# Minibinder design against a Novosphingobium cupin

An arginine in a loop near the target's C-terminus offers a binder both a positive charge and a long side chain to lie against. The target is a cupin type-2 domain-containing protein from an unclassified Novosphingobium, and the site consists mostly of loops bearing several aromatic residues. All structures and binding effects described here come from computation, not experiment.

Target sequence: MGRRIITGLDSDGRSAVLVDEAIVHTAGGAAIIWASEALPADNSAPAGPVPAFSFDLMHGGGASFMVMEYPADMGEYWHSTDTVDCLAMLSGEIVFMTETGEVTLRAGDVLVDRGIVHCWRNDSGKPARAAIVLMPAKPLGKGRTV

Starting binder sequence: MTEAELKKLHREFMAEYRALKKAAEKPGADLDLLVERLDDLLERIRQAMNASERAGSKMVYKLHQVWGKALMVEQAVLRAQ

The 81-residue binder meets the target with its second and third helices. Every change is made to the binder, and each design is built on and compared with the best design so far.

1. Arg46Tyr/Ser57Asp replaces a helix 2 arginine salt-bridged to target Asp56 and a loop serine that grazes target Ala27. The design ranks far lower than the start. Tyr46 hydrogen-bonds to Asp56 and lies against target Phe55 and Val146, while Asp57 stays peripheral. The ring may be a poor substitute for arginine's long, charged side chain.

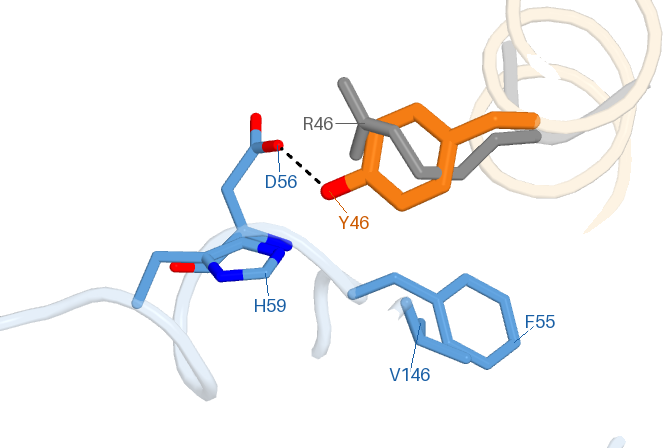
Arg46Tyr, with the old side chain in gray, the new one in orange, and target Phe55, Asp56 and Val146 in blue. Throughout, dashed lines are the polar contacts of just the one model drawn; the discussion ignores those that don't recur across predictions.

2. Asn50Asp/Gln65Lys alters Asn50, which hydrogen-bonds to target Ser54 and the Phe55 backbone, and Gln65, which touches target Met74 and Gly75. The pair is predicted to destabilize the complex. Asp50 loses the Ser54 bond and sits near target Asp56, where like charges probably repel. Lys65 makes only glancing contact.

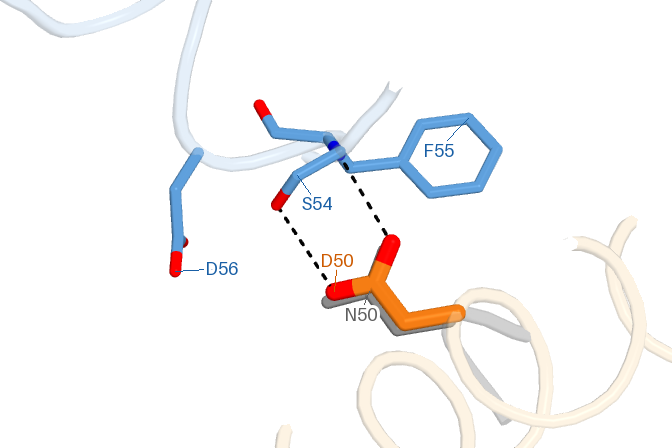
Asn50Asp beside target Ser54, Phe55 and Asp56.

3. Arg46Gln/Arg79Tyr exchanges the arginines paired with target Asp56 and Glu99. It ranks lower. Gln46 hydrogen-bonds to Asp56, and Tyr79 to target Lys142, but these neutral contacts apparently do not repay the lost salt bridges.

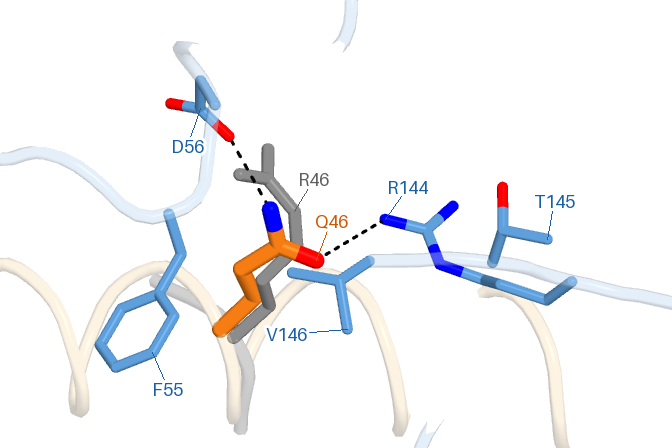
Arg46Gln with target Phe55, Asp56 and Val146.

4. Leu71Phe/Glu74Tyr changes two helix 3 residues, a leucine resting on target Arg144 and a glutamate that hardly reaches it. The design ranks higher, and both changes are carried forward. Phe71 lies against target Trp78, His79 and Val117, while Tyr74 covers target Gly143 and Arg144 and bonds to the latter's backbone. The rings likely bury more surface, outweighing the contact that binder His64 loses with His79.

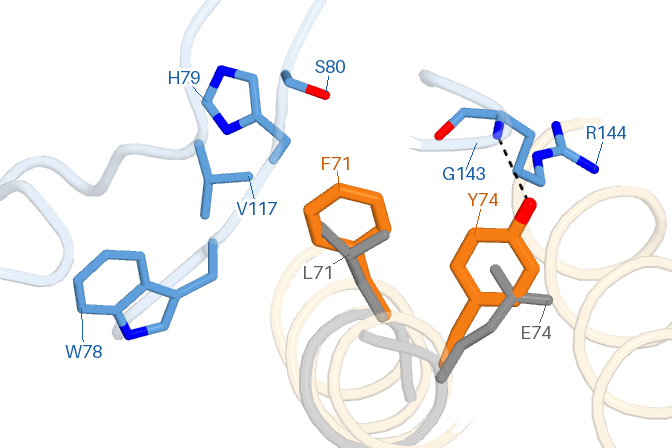
Leu71Phe/Glu74Tyr among target Trp78, His79, Val117, Gly143 and Arg144.

5. His64Gln/Gln65Glu/Tyr74Glu replaces a histidine on target Phe55 and Tyr77, a glutamine on target Gly75, and the new tyrosine on target Gly143 and Arg144. The ranking is about level, and the changes are not kept. Gln64 retains the histidine's partners, while both glutamates only brush the target. This hints that Tyr74 matters less than Phe71, although the other changes could mask its loss.

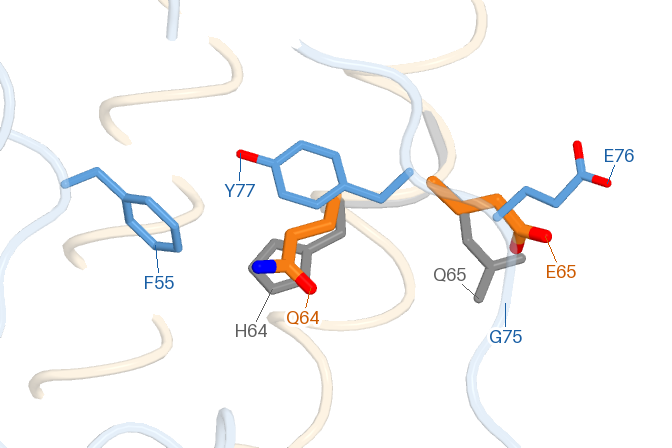
His64Gln/Gln65Glu near target Phe55, Gly75, Glu76 and Tyr77.

6. Leu42Trp/Arg46Lys acts on helix 2, where Leu42 leans on target Arg144 and Arg46 reaches target Asp56 and Val146. The changes are predicted to destabilize the complex greatly. Lys46 keeps the salt bridge, so charge alone does not rescue this design. Trp42 spreads over target Arg144, Thr145 and Val146 and may crowd binder Trp67, which loses target His79 and Thr145.

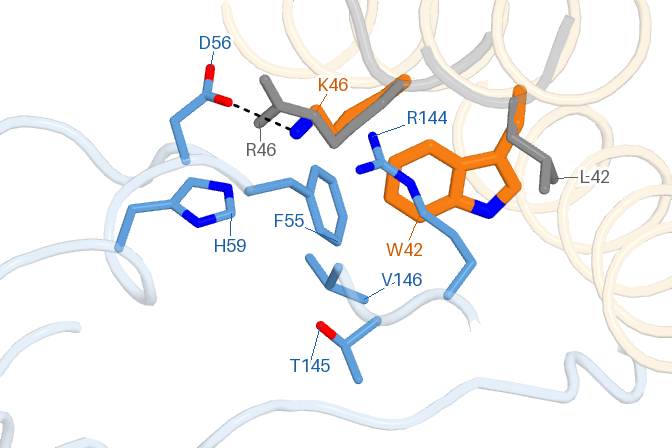
Leu42Trp/Arg46Lys with target Asp56, Arg144, Thr145 and Val146.

7. Leu42Phe/Gln75Tyr puts rings in place of the leucine on target Arg144 and a glutamine bonded to the backbone of target Lys142. The result ranks far lower. Phe42 still touches Arg144, and Tyr75 trades the backbone bond for contacts with target Glu99, Val117 and Lys142. Binder Glu43 loses its salt bridge to Arg144, suggesting that the added bulk disturbs the fit around this loop.

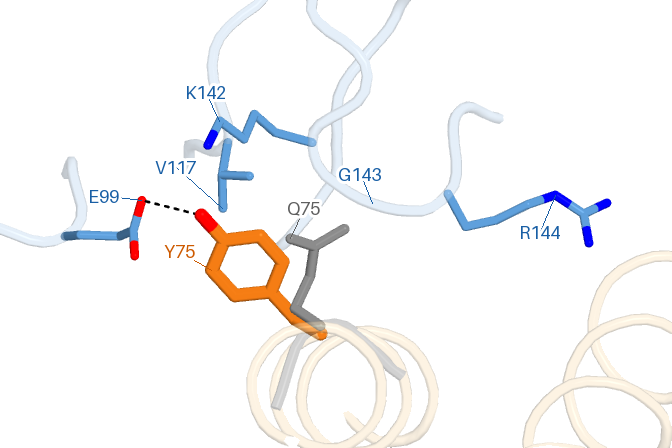
Gln75Tyr beside target Glu99, Val117 and Lys142.

8. His64Gln/Gln65Glu/Trp67Phe repeats two changes from design 5 and shrinks a tryptophan that touches target Tyr77, His79, Thr145 and Val146. The set is predicted to stabilize the complex, giving a new best design so far. Phe67 keeps Tyr77 and Val146, Gln64 rests on Tyr77, and Glu65 on target Gly75. Binder Met49, Val60 and Gln75 gain contacts with target Tyr77, Phe55 and Val117, respectively. The smaller ring may let its neighbors settle closer, though it is never tested alone.

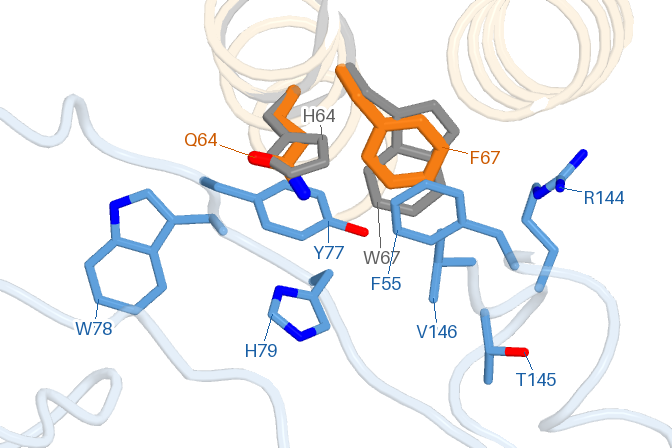
His64Gln/Trp67Phe among target Phe55, Tyr77, His79 and Val146.

9. Asn50Leu/Gly68Phe/Gln75Trp replaces the asparagine bonded to target Ser54 and Phe55, a glycine just within reach of target Tyr77 and Trp78, and the glutamine bonded to target Lys142. It ranks far lower. The binder cannot be placed reliably on the target, so no contacts can explain the result. Lost hydrogen bonds and excess bulk are both plausible causes.

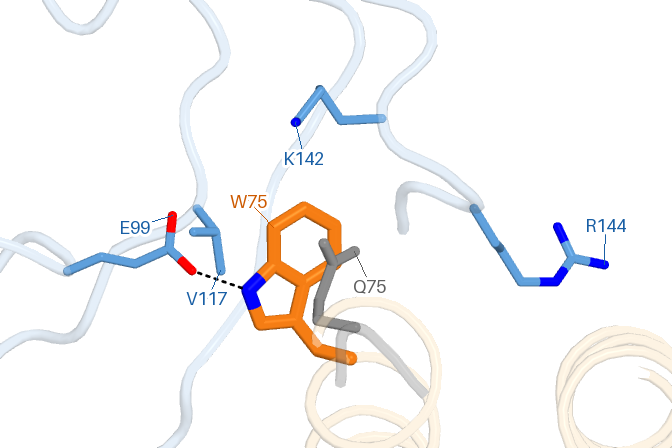
Gln75Trp with target Glu99, Val117, Lys142 and Arg144.

10. Glu65Met/Phe71Ile swaps the glutamate on target Gly75 and the ring on target Trp78, His79 and Val117. This design ranks lower. Met65 keeps the Gly75 contact, but Ile71 rests on target Arg144 instead of the ring's partners, and binder Tyr74 loses its backbone bond there. A short, branched side chain seems unable to span the patch that phenylalanine covers.

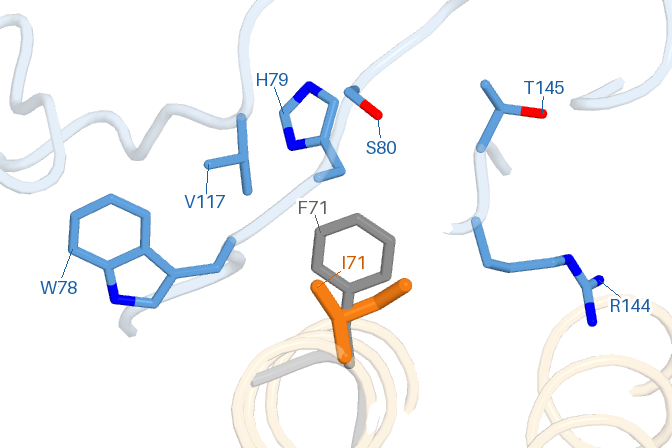
Phe71Ile near target Trp78, His79, Val117 and Arg144.

11. Glu53Ile/Lys58Phe changes a glutamate that bonds to target Thr26 and Gly28 and leans on target Phe53, along with a lysine skimming target Ala27. Predicted stability is essentially unchanged, and the best design so far stands. Ile53 stays on Phe53, and Phe58 settles on Ala27. New nonpolar contact may balance the lost hydrogen bonds.

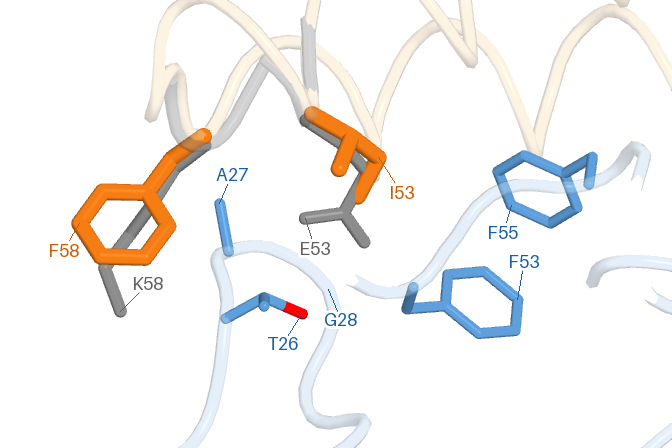
Glu53Ile/Lys58Phe beside target Thr26, Ala27, Gly28 and Phe53.

12. Gly68Ser/Phe71Leu adds a side chain where glycine grazes target Tyr77 and Trp78, and restores leucine in place of the ring on target Trp78, His79 and Val117. The pair is predicted to destabilize the complex strongly. Ser68 bonds to the Trp78 backbone, but Leu71 keeps only Trp78, and binder Met72 and Tyr74 also lose contacts. The missing ring probably contributes, and serine may keep the helix from seating closely.

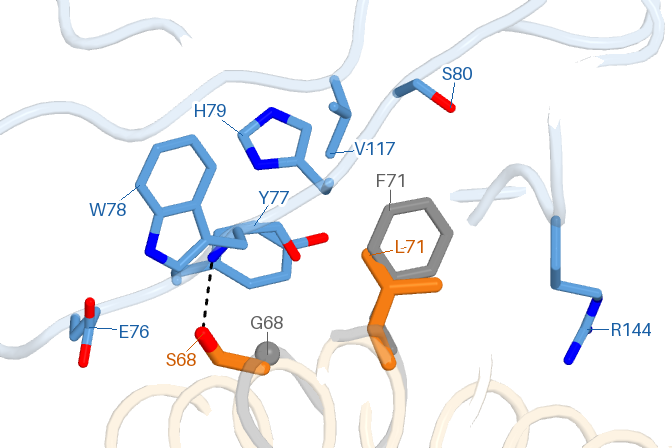
Gly68Ser/Phe71Leu with target Glu76, Tyr77, Trp78, His79 and Val117.

13. Asp39Glu/Arg46Ser/Met49Leu alters three helix 2 residues: Asp39 pairs with target Arg144, Arg46 with target Asp56, and Met49 lies on target Phe55 and Tyr77. The design ranks much lower. Glu39 still touches Arg144 but forms neither a salt bridge nor a hydrogen bond, Ser46 falls short of Asp56, and Leu49 loses Tyr77. The broken charge pairs are a likely cause, and position 39 suggests that length matters as well as charge.

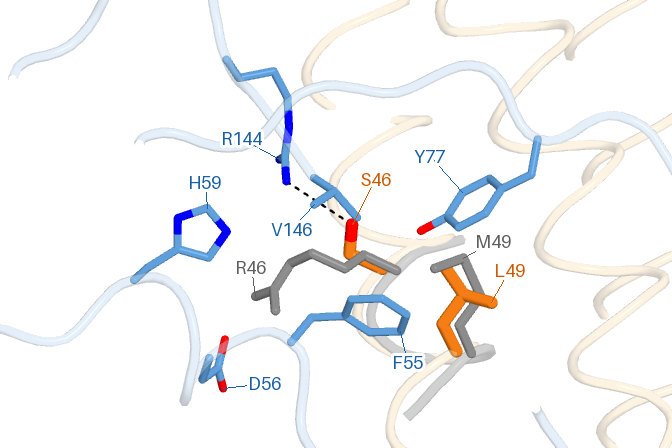
Arg46Ser/Met49Leu near target Phe55, Asp56, Tyr77 and Val146.

14. Glu65Asp/Met72Phe shortens the residue on target Gly75 and replaces a methionine lying across target Trp78 and Val117. Together they are predicted to destabilize the complex. Asp65 makes a backbone hydrogen bond with target Glu76. Phe72 keeps only Trp78, which binder Phe71 now loses, so the adjacent rings may compete for that surface.

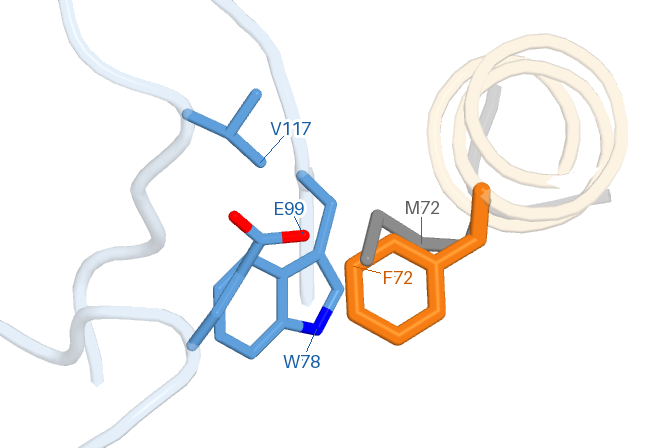
Met72Phe beside target Trp78, Glu99 and Val117.

15. Met49Tyr/Asn50Met replaces the methionine on target Phe55 and Tyr77 and the asparagine bonded to target Ser54 and Phe55. It ranks lower. Both new residues touch Phe55, but the Tyr77 contact, the asparagine's hydrogen bonds and binder Arg46's salt bridge are gone. This stretch of the target appears to need polar partners as well as nonpolar cover.

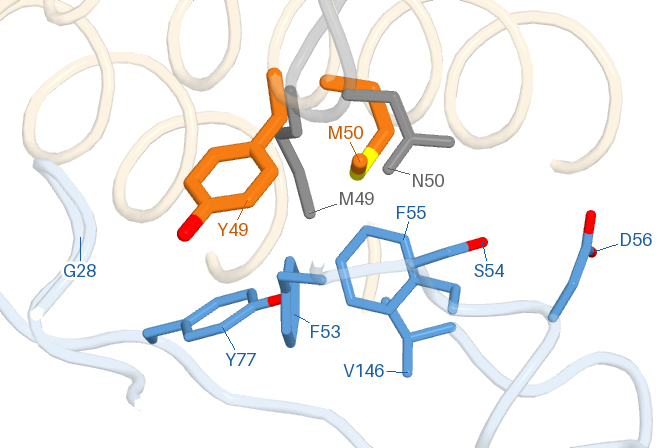
Met49Tyr/Asn50Met among target Phe53, Ser54, Phe55, Asp56 and Tyr77.

16. Phe67Gln/Phe71Ser puts polar residues in place of the ring on target Tyr77 and Val146 and the ring on target Trp78, His79 and Val117. The ranking is far lower. Gln67 hydrogen-bonds to Tyr77 but leaves Val146, and Ser71 scarcely meets the target. The new polar contacts probably cannot make up for the uncovered hydrophobic surface.

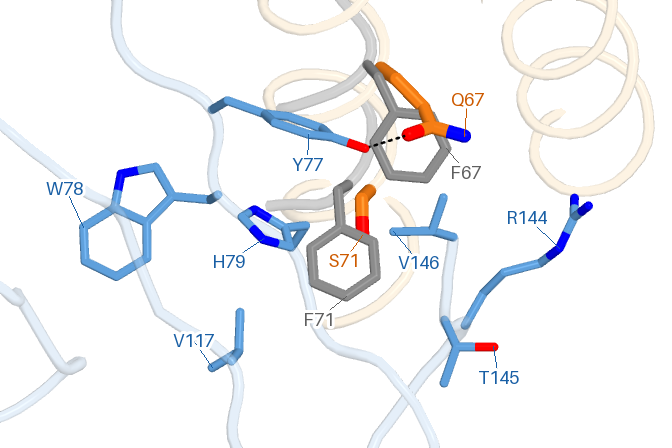
Phe67Gln/Phe71Ser with target Tyr77, Trp78, His79, Val117 and Val146.

17. Glu53Tyr/Ser57Leu/Phe67Ile changes the glutamate bonded to target Thr26 and Gly28, the serine near target Ala27, and the ring on target Tyr77 and Val146. The set is predicted to destabilize the complex greatly. Tyr53 touches target Ala27 and Phe53 without hydrogen bonds, Leu57 stays peripheral, and Ile67 keeps the ring's partners. Binder Arg46 loses target Asp56 and Val146, which may reflect a shift of helix 2, but the contacts do not show which change is responsible.

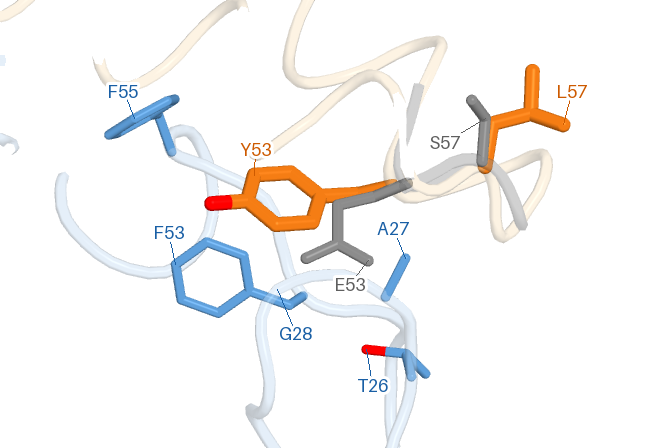
Glu53Tyr/Ser57Leu near target Thr26, Ala27, Gly28 and Phe53.

The best design overall is design 8, which carries His64Gln/Gln65Glu/Trp67Phe/Leu71Phe/Glu74Tyr. It ranks far higher than the start, and its interface is predicted with confidence.

Final binder sequence: MTEAELKKLHREFMAEYRALKKAAEKPGADLDLLVERLDDLLERIRQAMNASERAGSKMVYKLQEVFGKAFMVYQAVLRAQ

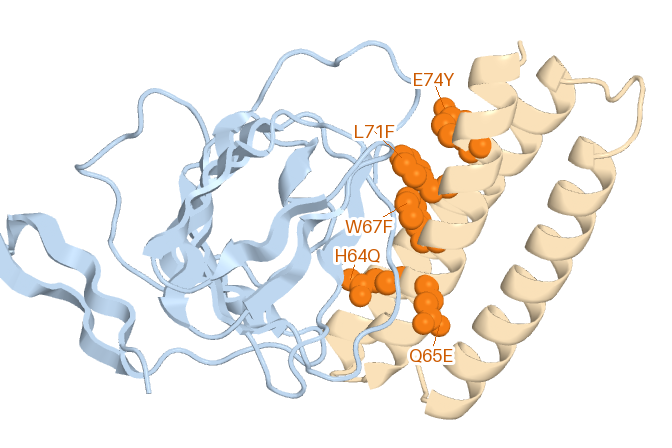
The final complex, with the target in pale blue, the binder in pale orange, and side chains that differ from the start as orange spheres.

On helix 3, the predictions favor phenylalanine at binder position 71, against target Trp78, His79 and Val117, and at 67, against target Tyr77 and Val146. Around these rings they favor a tiny Gly68 and a flexible Met72, with Gln75 bonding to the backbone of target Lys142 and Arg79 pairing with target Glu99. On helix 2 they favor closely matched polar groups: Asp39 and Glu43 for target Arg144, Arg46 for target Asp56, and Asn50 for target Ser54 and the Phe55 backbone. Binder Met49 adds nonpolar cover for target Phe55 and Tyr77.

Binder positions 53, 58, 64, 65 and 74 tolerate some substitutions. The predictions disfavor aromatic bulk at 42, 49, 72 and 75, nonaromatic residues at 67 and 71, and replacing Arg46, Asn50 or Gly68. Because every design combines changes, these preferences are inferred from combinations and are firmest where several designs agree, as at 46, 50 and 71.